# Fitting a nanobody to a putative Acaryochloris oxygenase

Our target is a putative 2OG-Fe(II) oxygenase from Acaryochloris: MSINAQSNVEYKVINQQVYNIQLMDRQVETKIQFVSENPNDATISKYVALEHCFSDQECDTIETYFSQVKAMTGEVGGKSVHKATRDSTLHWLRLNDHPDSVWIYEKIMHHVAQVNAENWQFRLDGFESSIQLTEYEPGGHYTWHQDIGSRRSGLRKLSVSVQLSDPETYVGGGLELHATQKPVMMPRSRGTLVIFPSYTLHRVTAMTEGTRRALVTWIGGLEAYR

Our starting binder is a nanobody of 116 residues: EVQLVESGGGLVQAGGSLRLSCAASGSTIRRYLVGWYRQAPGKQRVVVASIVRFVPPEYSNSVKGRFTISRDNAKNTVYLQMNSLKPEDTAVYYCWLYRGPDDNYWGQGTQVTVSS

This is the structural model for those sequences.
């Protein structure tokens, strides 16, 4: 079941892995290197959510890395943060340490390339950094923010989030996008992949029970938004 | 049948540079994770750098800013440019190709010796 934006046709949500693209090396590589000129007056989605993009087993595999990767306090702008702004634990999933995680990068890039081609046609170079694994516990949150900044993060085009925790195991911690007149809560089902432009205002609501684990990453391009 | 052949090692004075090459046969490197490891005398083999398409190259802290990993997909070859070499960089350097669990390959290694 796709998640519909309100009456605004700028949002497309695709439920249950409806994308069945042919995974040829050249096709994926071409989509990432290729930026089409998209008319600005065309309907442009504000976000895309793909429920069940990652299977339960795949989510289980990803969750094993949370115990294997050194935990760090959540950051804003690459610096330590005041807990009123962000209260989370993060882990960097580096290929040097975990080469067996390369399939995660490949799966994300596959879906990002397809979704970008169909919705935004941003010019993309690839991942901006290593994948970040995030953990929110009771009291955990991240206030309203954008993922773009003035330095390296200023080249981010798309933000990616994958829901890893079983939604029945925690309370709060919802990913909420403010891309329209009112905020929209993203699906909480396990394995949901959410892709949105990095300038989109979003937050993680306060946790009251349990632990919410998610995977986040950013896809960048050669130039600022065009 | 997959083979990785390293070259470019040798003896160099501290502050100098070397460029290692690893030519692959029996498999493309284009879509796979490839990297360089090194093993100093009496030490474990450790990662130096890795590269895969779409992901920024990764480096160990000890070489970051001095070493650069790159590849030429047309020549099926991965490189390690080593600048500002230090005696502690002395090691056997191994090329590595990761295609999956139980499907990864090592080269024979090439010796790099940095004299003080």
């Amino acid at each position: 079941m796709s998640i519909n934006a309100q009456s605004n046709v700028e949002y497309k949500v695709i439920n249950q892995q409806v994308y069945n693209i042919q995974l040829m090396d050249r096709q994926v590589e071409t989509k990432i290197q290729f930026v089409s000129e998209n008319p600005n007056d065309a309907t442009i989605s504000k976000y895309v959510a793909l429920e069940h993009c990652f299977s339960d087993q795949e989510c289980d595999t990803i969750e094993t890395y949370f115990s294997q990767v050194k935990a760090m306090t959540g950051e804003v702008g690459g610096k330590s943060v005041h807990k009123a702004t962000r209260d989370s634990t993060l882990h960097w999933l580096r290929l040097n340490d975990h080469p067996d995680s390369v399939w995660i990068y490949e799966k994300i890039m596959h879906h990002v390339a397809q979704v970008n081609a169909e919705n935004w046609q941003f010019r993309l170079d690839g991942f901006e950094s290593s994948i970040q694994l995030t953990e929110y516990e009771p009291g955990g949150h991240y206030t309203w923010h954008q993922d773009i900044g003035s330095r390296r993060s200023g080249l981010r085009k798309l933000s990616v989030s994958v829901q890893l925790s079983d939604p029945e195991t925690y309370v709060g911690g919802g990913l909420e996008l403010h891309a329209t007149q009112k905020p929209v809560m993203m699906p909480r089902s396990r394995g949901t992949l959410v892709i949105f432009p990095s300038y989109t205002l979003h937050r993680v609501t306060a946790m009251t029970e349990g632990t919410r684990r998610a995977l986040v990453t950013w896809i960048g391009g050669l130039e600022a938004y065009r | 049948e997959v083979q990785l052949v390293e070259s470019g090692g040798g003896l160099v004075q501290a502050g100098g540079s070397l460029r290692l090459s690893c030519a692959a046969s029996g498999s493309t490197i284009r879509r796979y994770l490839v990297g360089w490891y090194r093993q100093a005398p009496g030490k474990q083999r450790v990662v130096v750098a890795s590269i895969v398409r779409f992901v920024p190259p990764e480096y160990s802290n000890s070489v970051k800013g001095r070493f650069t990993i790159s590849r030429d997909n047309a020549k099926n070859t991965v490189y390690l440019q080593m600048n500002s070499l230090k005696p502690e960089d002395t090691a056997v350097y191994y090329c590595w190709l990761y295609r999956g669990p139980d499907d990864n390959y090592w080269g024979q290694g090439t010796q790099v010796t940095v004299s003080s």

Residues are numbered sequentially along each chain, not by an antibody scheme. Every structure and binding outcome here comes from computation rather than experiment.

Let's look at the site. The target offers a loop at R94, L95 and N96, a helical surface from P99 to M109, and a strand around F127. The binder's CDR2 spans all three, while its L33 in CDR1 and its W96 and Y98 in CDR3 gather around target P99. Each mutant is made from, and compared with, the best design so far, which we call the reference.

## The target loop around N96

We begin with S50P, E58F and Y98T, which together produce far looser predicted binding than the reference. Beforehand, binder S50 hydrogen-bonds to target N96, binder E58 to the backbone of target L95 and N96, and binder Y98 lies against the helical surface. Proline and phenylalanine cannot make those side-chain bonds, and threonine has less reach than tyrosine. Any of these could matter, but the mutant has no reliable pose to inspect.

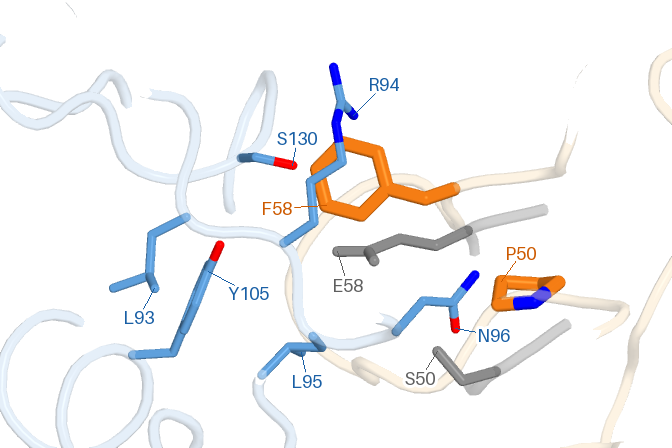
E58F and S50P are overlaid on the earlier pose near target R94, L95 and N96, with old side chains gray, new ones orange and target residues blue. The close-ups each come from a single predicted structure, whose polar contacts are dashed; the description keeps to bonds found in a majority of the models.

R31T, S50G and R53T probably impair binding severely. In the reference, binder R31 only grazes target E106, and binder R53 has no steady partner. Glycine removes the hydroxyl that binder S50 offers to target N96, which makes it a suspect, though with three mutations and no dependable pose we cannot isolate it.

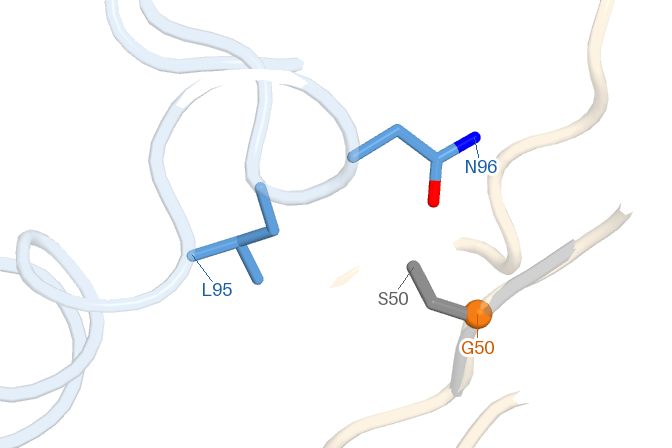
S50G is laid onto the earlier pose beside target L95 and N96.

## The patch around target P99 and V102

Carrying R30L, Y32A and Y98R, the binder is expected to attach more firmly, and this becomes our reference. Binder positions 30 and 32 make no steady contact before or after. The long arginine at 98 still rests on target P99 and D100 but gives up target V102, while binder F54 gains a contact with target G126. These small differences do not clearly explain the gain, so the credit stays with the set.

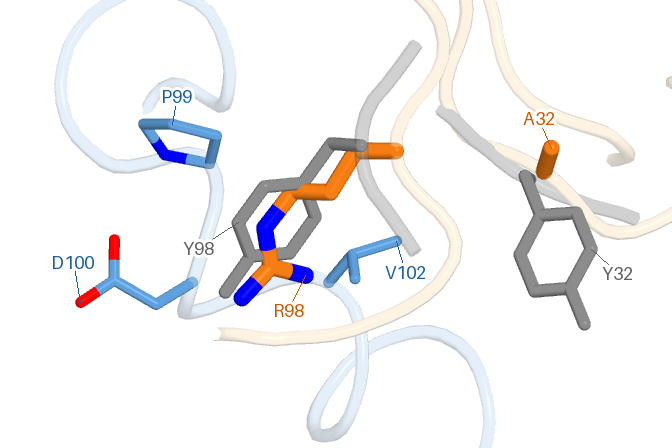
Y98R and Y32A are shown with target P99, D100 and V102.

V52A, set against that reference, produces much looser modelled binding. The binder's valine sits against target V102, whereas alanine merely brushes target L95. Binder L33 and E58 pick up contacts with target L95 and N96 respectively, without making up the loss. Removing two methyl groups plausibly leaves a hydrophobic space underfilled.

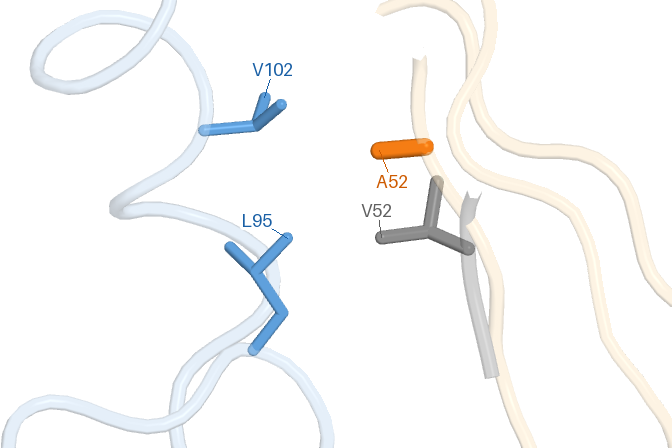
V52A is shown with target L95 and V102.

V52L is predicted to improve binding, and we carry it forward. Leucine keeps the contact with target V102 and also reaches target L95. Binder L33 now meets both of them as well, and binder P56 gains target E128. Read alongside alanine and valine, this suggests that the patch rewards a nonpolar side chain long enough to bridge it.

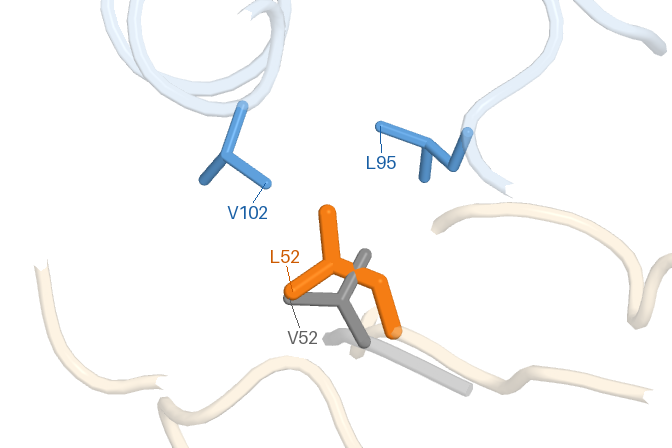
V52L is shown with target L95 and V102.

## Across the helical surface and the strand edge

With S50R, L52F and V55T, we expect the binder to attach far less firmly. No trustworthy pose emerges, so we reason from the old contacts. Arginine may crowd target N96 where serine makes a hydrogen bond, and phenylalanine may be too bulky beside target L95 and V102. Threonine brings a hydroxyl to where binder V55 nestles against target L95, Y105 and F127. We cannot separate these effects.

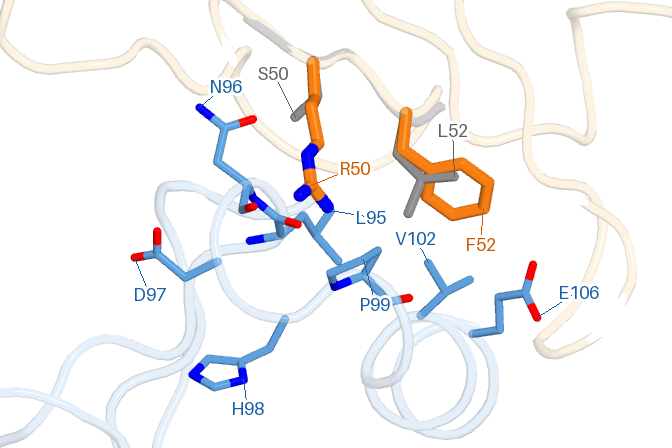
S50R and L52F are overlaid on the earlier pose near target L95, N96, P99 and V102.

L33Y, F54V and E58G are predicted to impair binding badly, and the mutant cannot be placed with confidence. In the reference, binder L33 fits against target L95, P99 and V102, where tyrosine would need more room. Binder F54 leans on target M109 and forms a backbone-to-backbone hydrogen bond with target F127. Glycine at binder 58 removes a carboxylate that bonds to the target's loop backbone and S130. Several parts of the interface may therefore suffer at once.

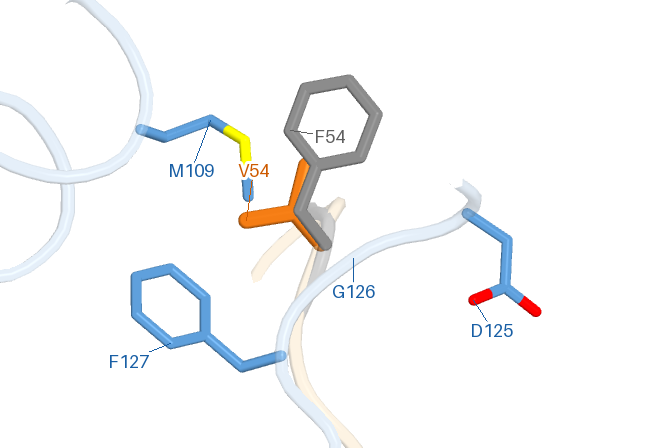
F54V is laid onto the earlier pose beside target M109, D125, G126 and F127.

Carrying L33F, L52N and R98Y, the binder is modelled to hold much less firmly, again without a settled pose. Two binder leucines that share target L95 and V102 give way to a rigid ring and a polar amide, which may spoil the hydrophobic fit. Binder R98's hydrogen bond to the backbone of target P99 is also at stake, although we have already seen tyrosine sit comfortably at that position.

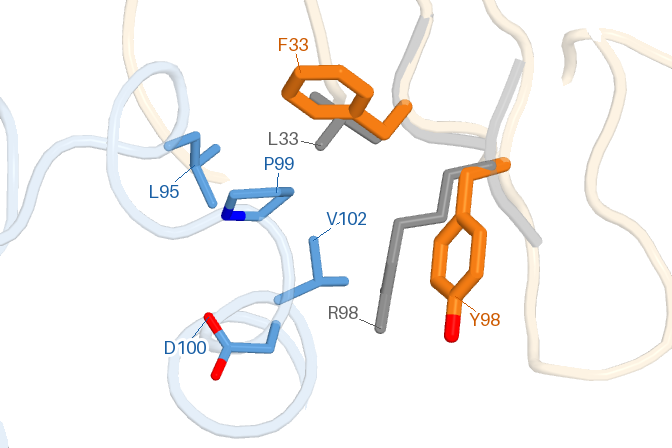
R98Y and L33F are overlaid on the earlier pose with target L95, P99, D100 and V102.

## The binder's CDR3 and CDR1

R53L, R98Y and D102G in the binder produce tighter predicted binding, giving us a new reference. Tyrosine trades the arginine's hydrogen bond for broader contact across target P99, D100 and V102. Binder positions 53 and 102 have no lasting target contact in either form. The pose shifts, and binder S50 loses a backbone hydrogen bond to target N96. The ring's wider coverage may help, but so might changes in loop shape from the other two mutations.

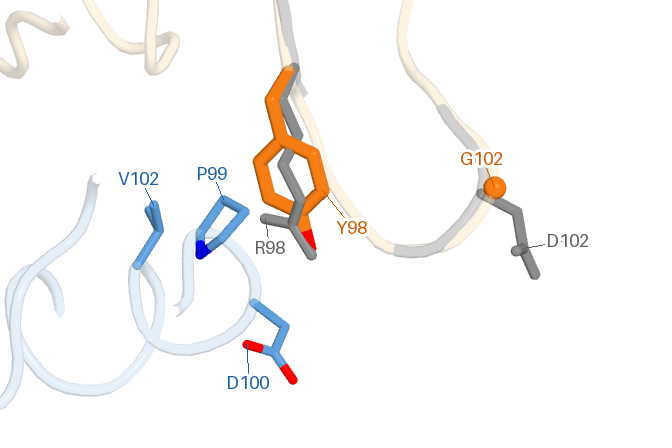
Binder R98Y and D102G are shown with target P99, D100 and V102, the old binder laid onto the new pose.

L33Y, Y59W and Y98N probably weaken binding greatly, according to the prediction, which finds no reliable pose. In the reference, binder L33 and Y98 both cover target P99 and V102, so enlarging one and shortening the other could upset that fit. Binder Y59 bonds to target R94 through backbone, leaving the effect of tryptophan hard to judge.

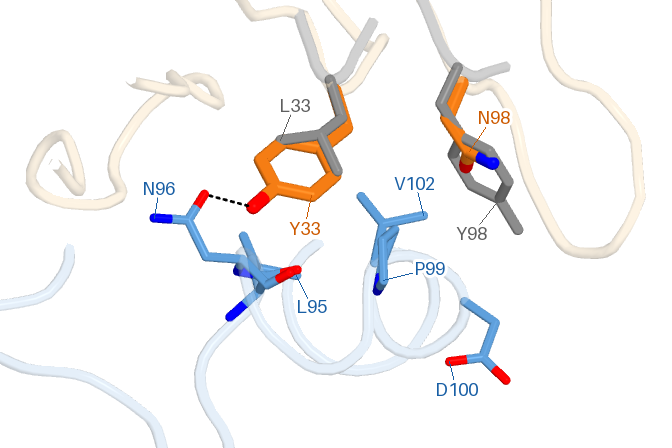
L33Y and Y98N are shown with target L95, N96, P99, D100 and V102.

With A32Y, the binder is expected to attach about as firmly as before, so the reference keeps alanine. Neither side chain steadily touches the target. Binder S50 regains its backbone hydrogen bond to target N96, with no evident benefit. In this background, position 32 appears indifferent to the choice.

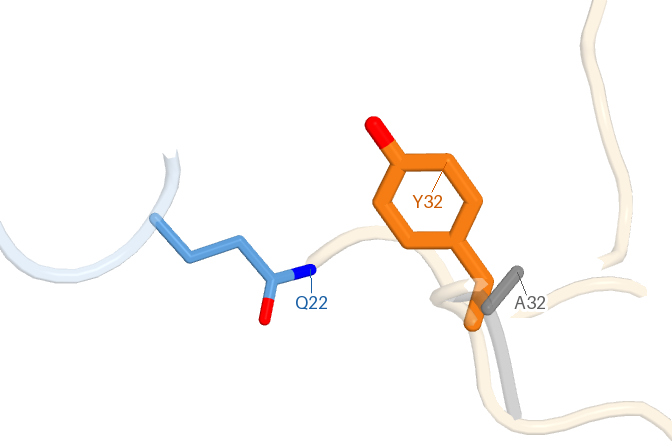
A32Y is shown with target Q22, the old binder laid onto the new pose.

## Around target F127 and P99

V55L, compared with the reference, produces far looser computed binding. Leucine touches the same target residues as valine: L95, Y105 and F127. Yet the pose shifts, and neighbouring binder P56 loses contact with target F127 and S129. The likely reading is that valine already fills this space, so extra length displaces the loop. Notice that the same substitution has the opposite effect at binder position 52.

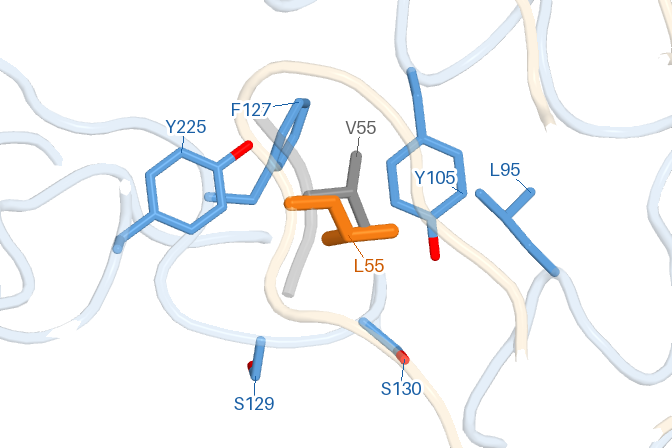
V55L is shown among target L95, Y105, F127 and S129.

Y98N on its own is predicted to impair binding sharply. Where tyrosine spreads over target P99, D100 and V102, asparagine scarcely reaches P99. The binder shifts, and its R31 forms a salt bridge with target D25, which does not rescue it. Since both tyrosine and arginine appear in improved designs, we can infer that reach across this surface matters.

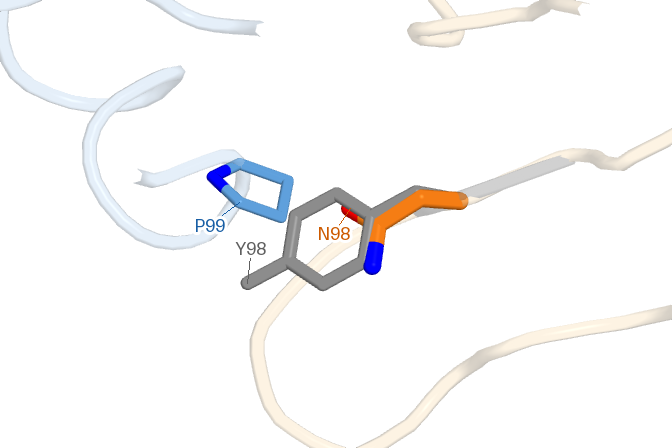
Y98N is shown beside target P99, the old binder laid onto the new pose.

Carrying R31I, L53R and F54V, the binder is expected to attach far less firmly. Binder 31 goes from skimming target I3 and E106 to resting on target Q22, and binder 53, previously unengaged, brushes target Q17 and V18. Valine at binder 54 keeps target M109 and the backbone bond to target F127, and adds packing against target Y19 and F127. The pose shifts, and binder E58 gains a backbone hydrogen bond to target N96. These contacts do not explain the loss.

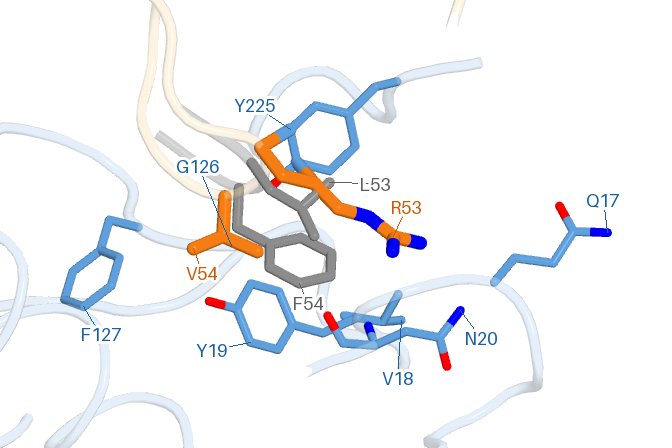
F54V and L53R are shown near target Q17, V18, Y19 and F127, the old binder laid onto the new pose.

## The whole interface

Our best design carries R30L, Y32A, V52L, R53L and D102G, with position 98 back at its original tyrosine. Its interface is confidently modelled, and its predicted binding is far better than at the start.

Here is its sequence: EVQLVESGGGLVQAGGSLRLSCAASGSTILRALVGWYRQAPGKQRVVVASILLFVPPEYSNSVKGRFTISRDNAKNTVYLQMNSLKPEDTAVYYCWLYRGPGDNYWGQGTQVTVSS

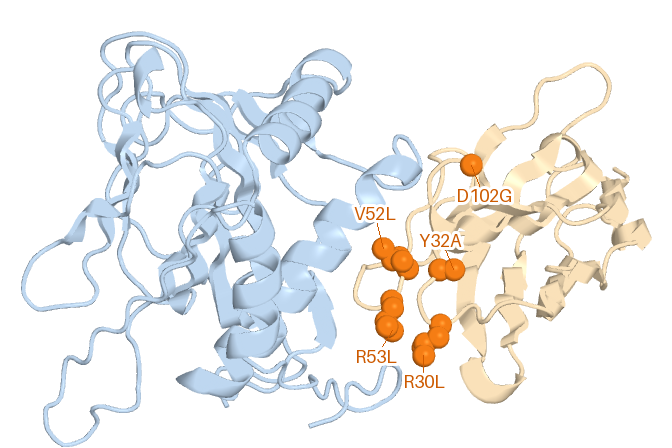
The final complex shows the target in pale blue and the binder in pale orange, with side chains that differ from the start as orange spheres.

So what does this target want? The predictions favor a closely fitted hydrophobic centre: leucine at binder 52 bridging target L95 and V102, compact valine at binder 55 against target L95, Y105 and F127, and a large side chain such as tyrosine at binder 98 over target P99. Single mutations support each of these.

The favored designs also keep binder L33 and W96 on target P99, binder F54 and P56 along target F127, and binder S50 and E58 hydrogen-bonded to the loop at target N96. That evidence is weaker, because these positions change only in combinations or not at all.

The predictions argue against shrinking binder 52 or 98 and against lengthening binder 55. More tentatively, they disfavor aromatic rings at binder 33 and losing the hydrogen-bonding side chains at binder 50 and 58.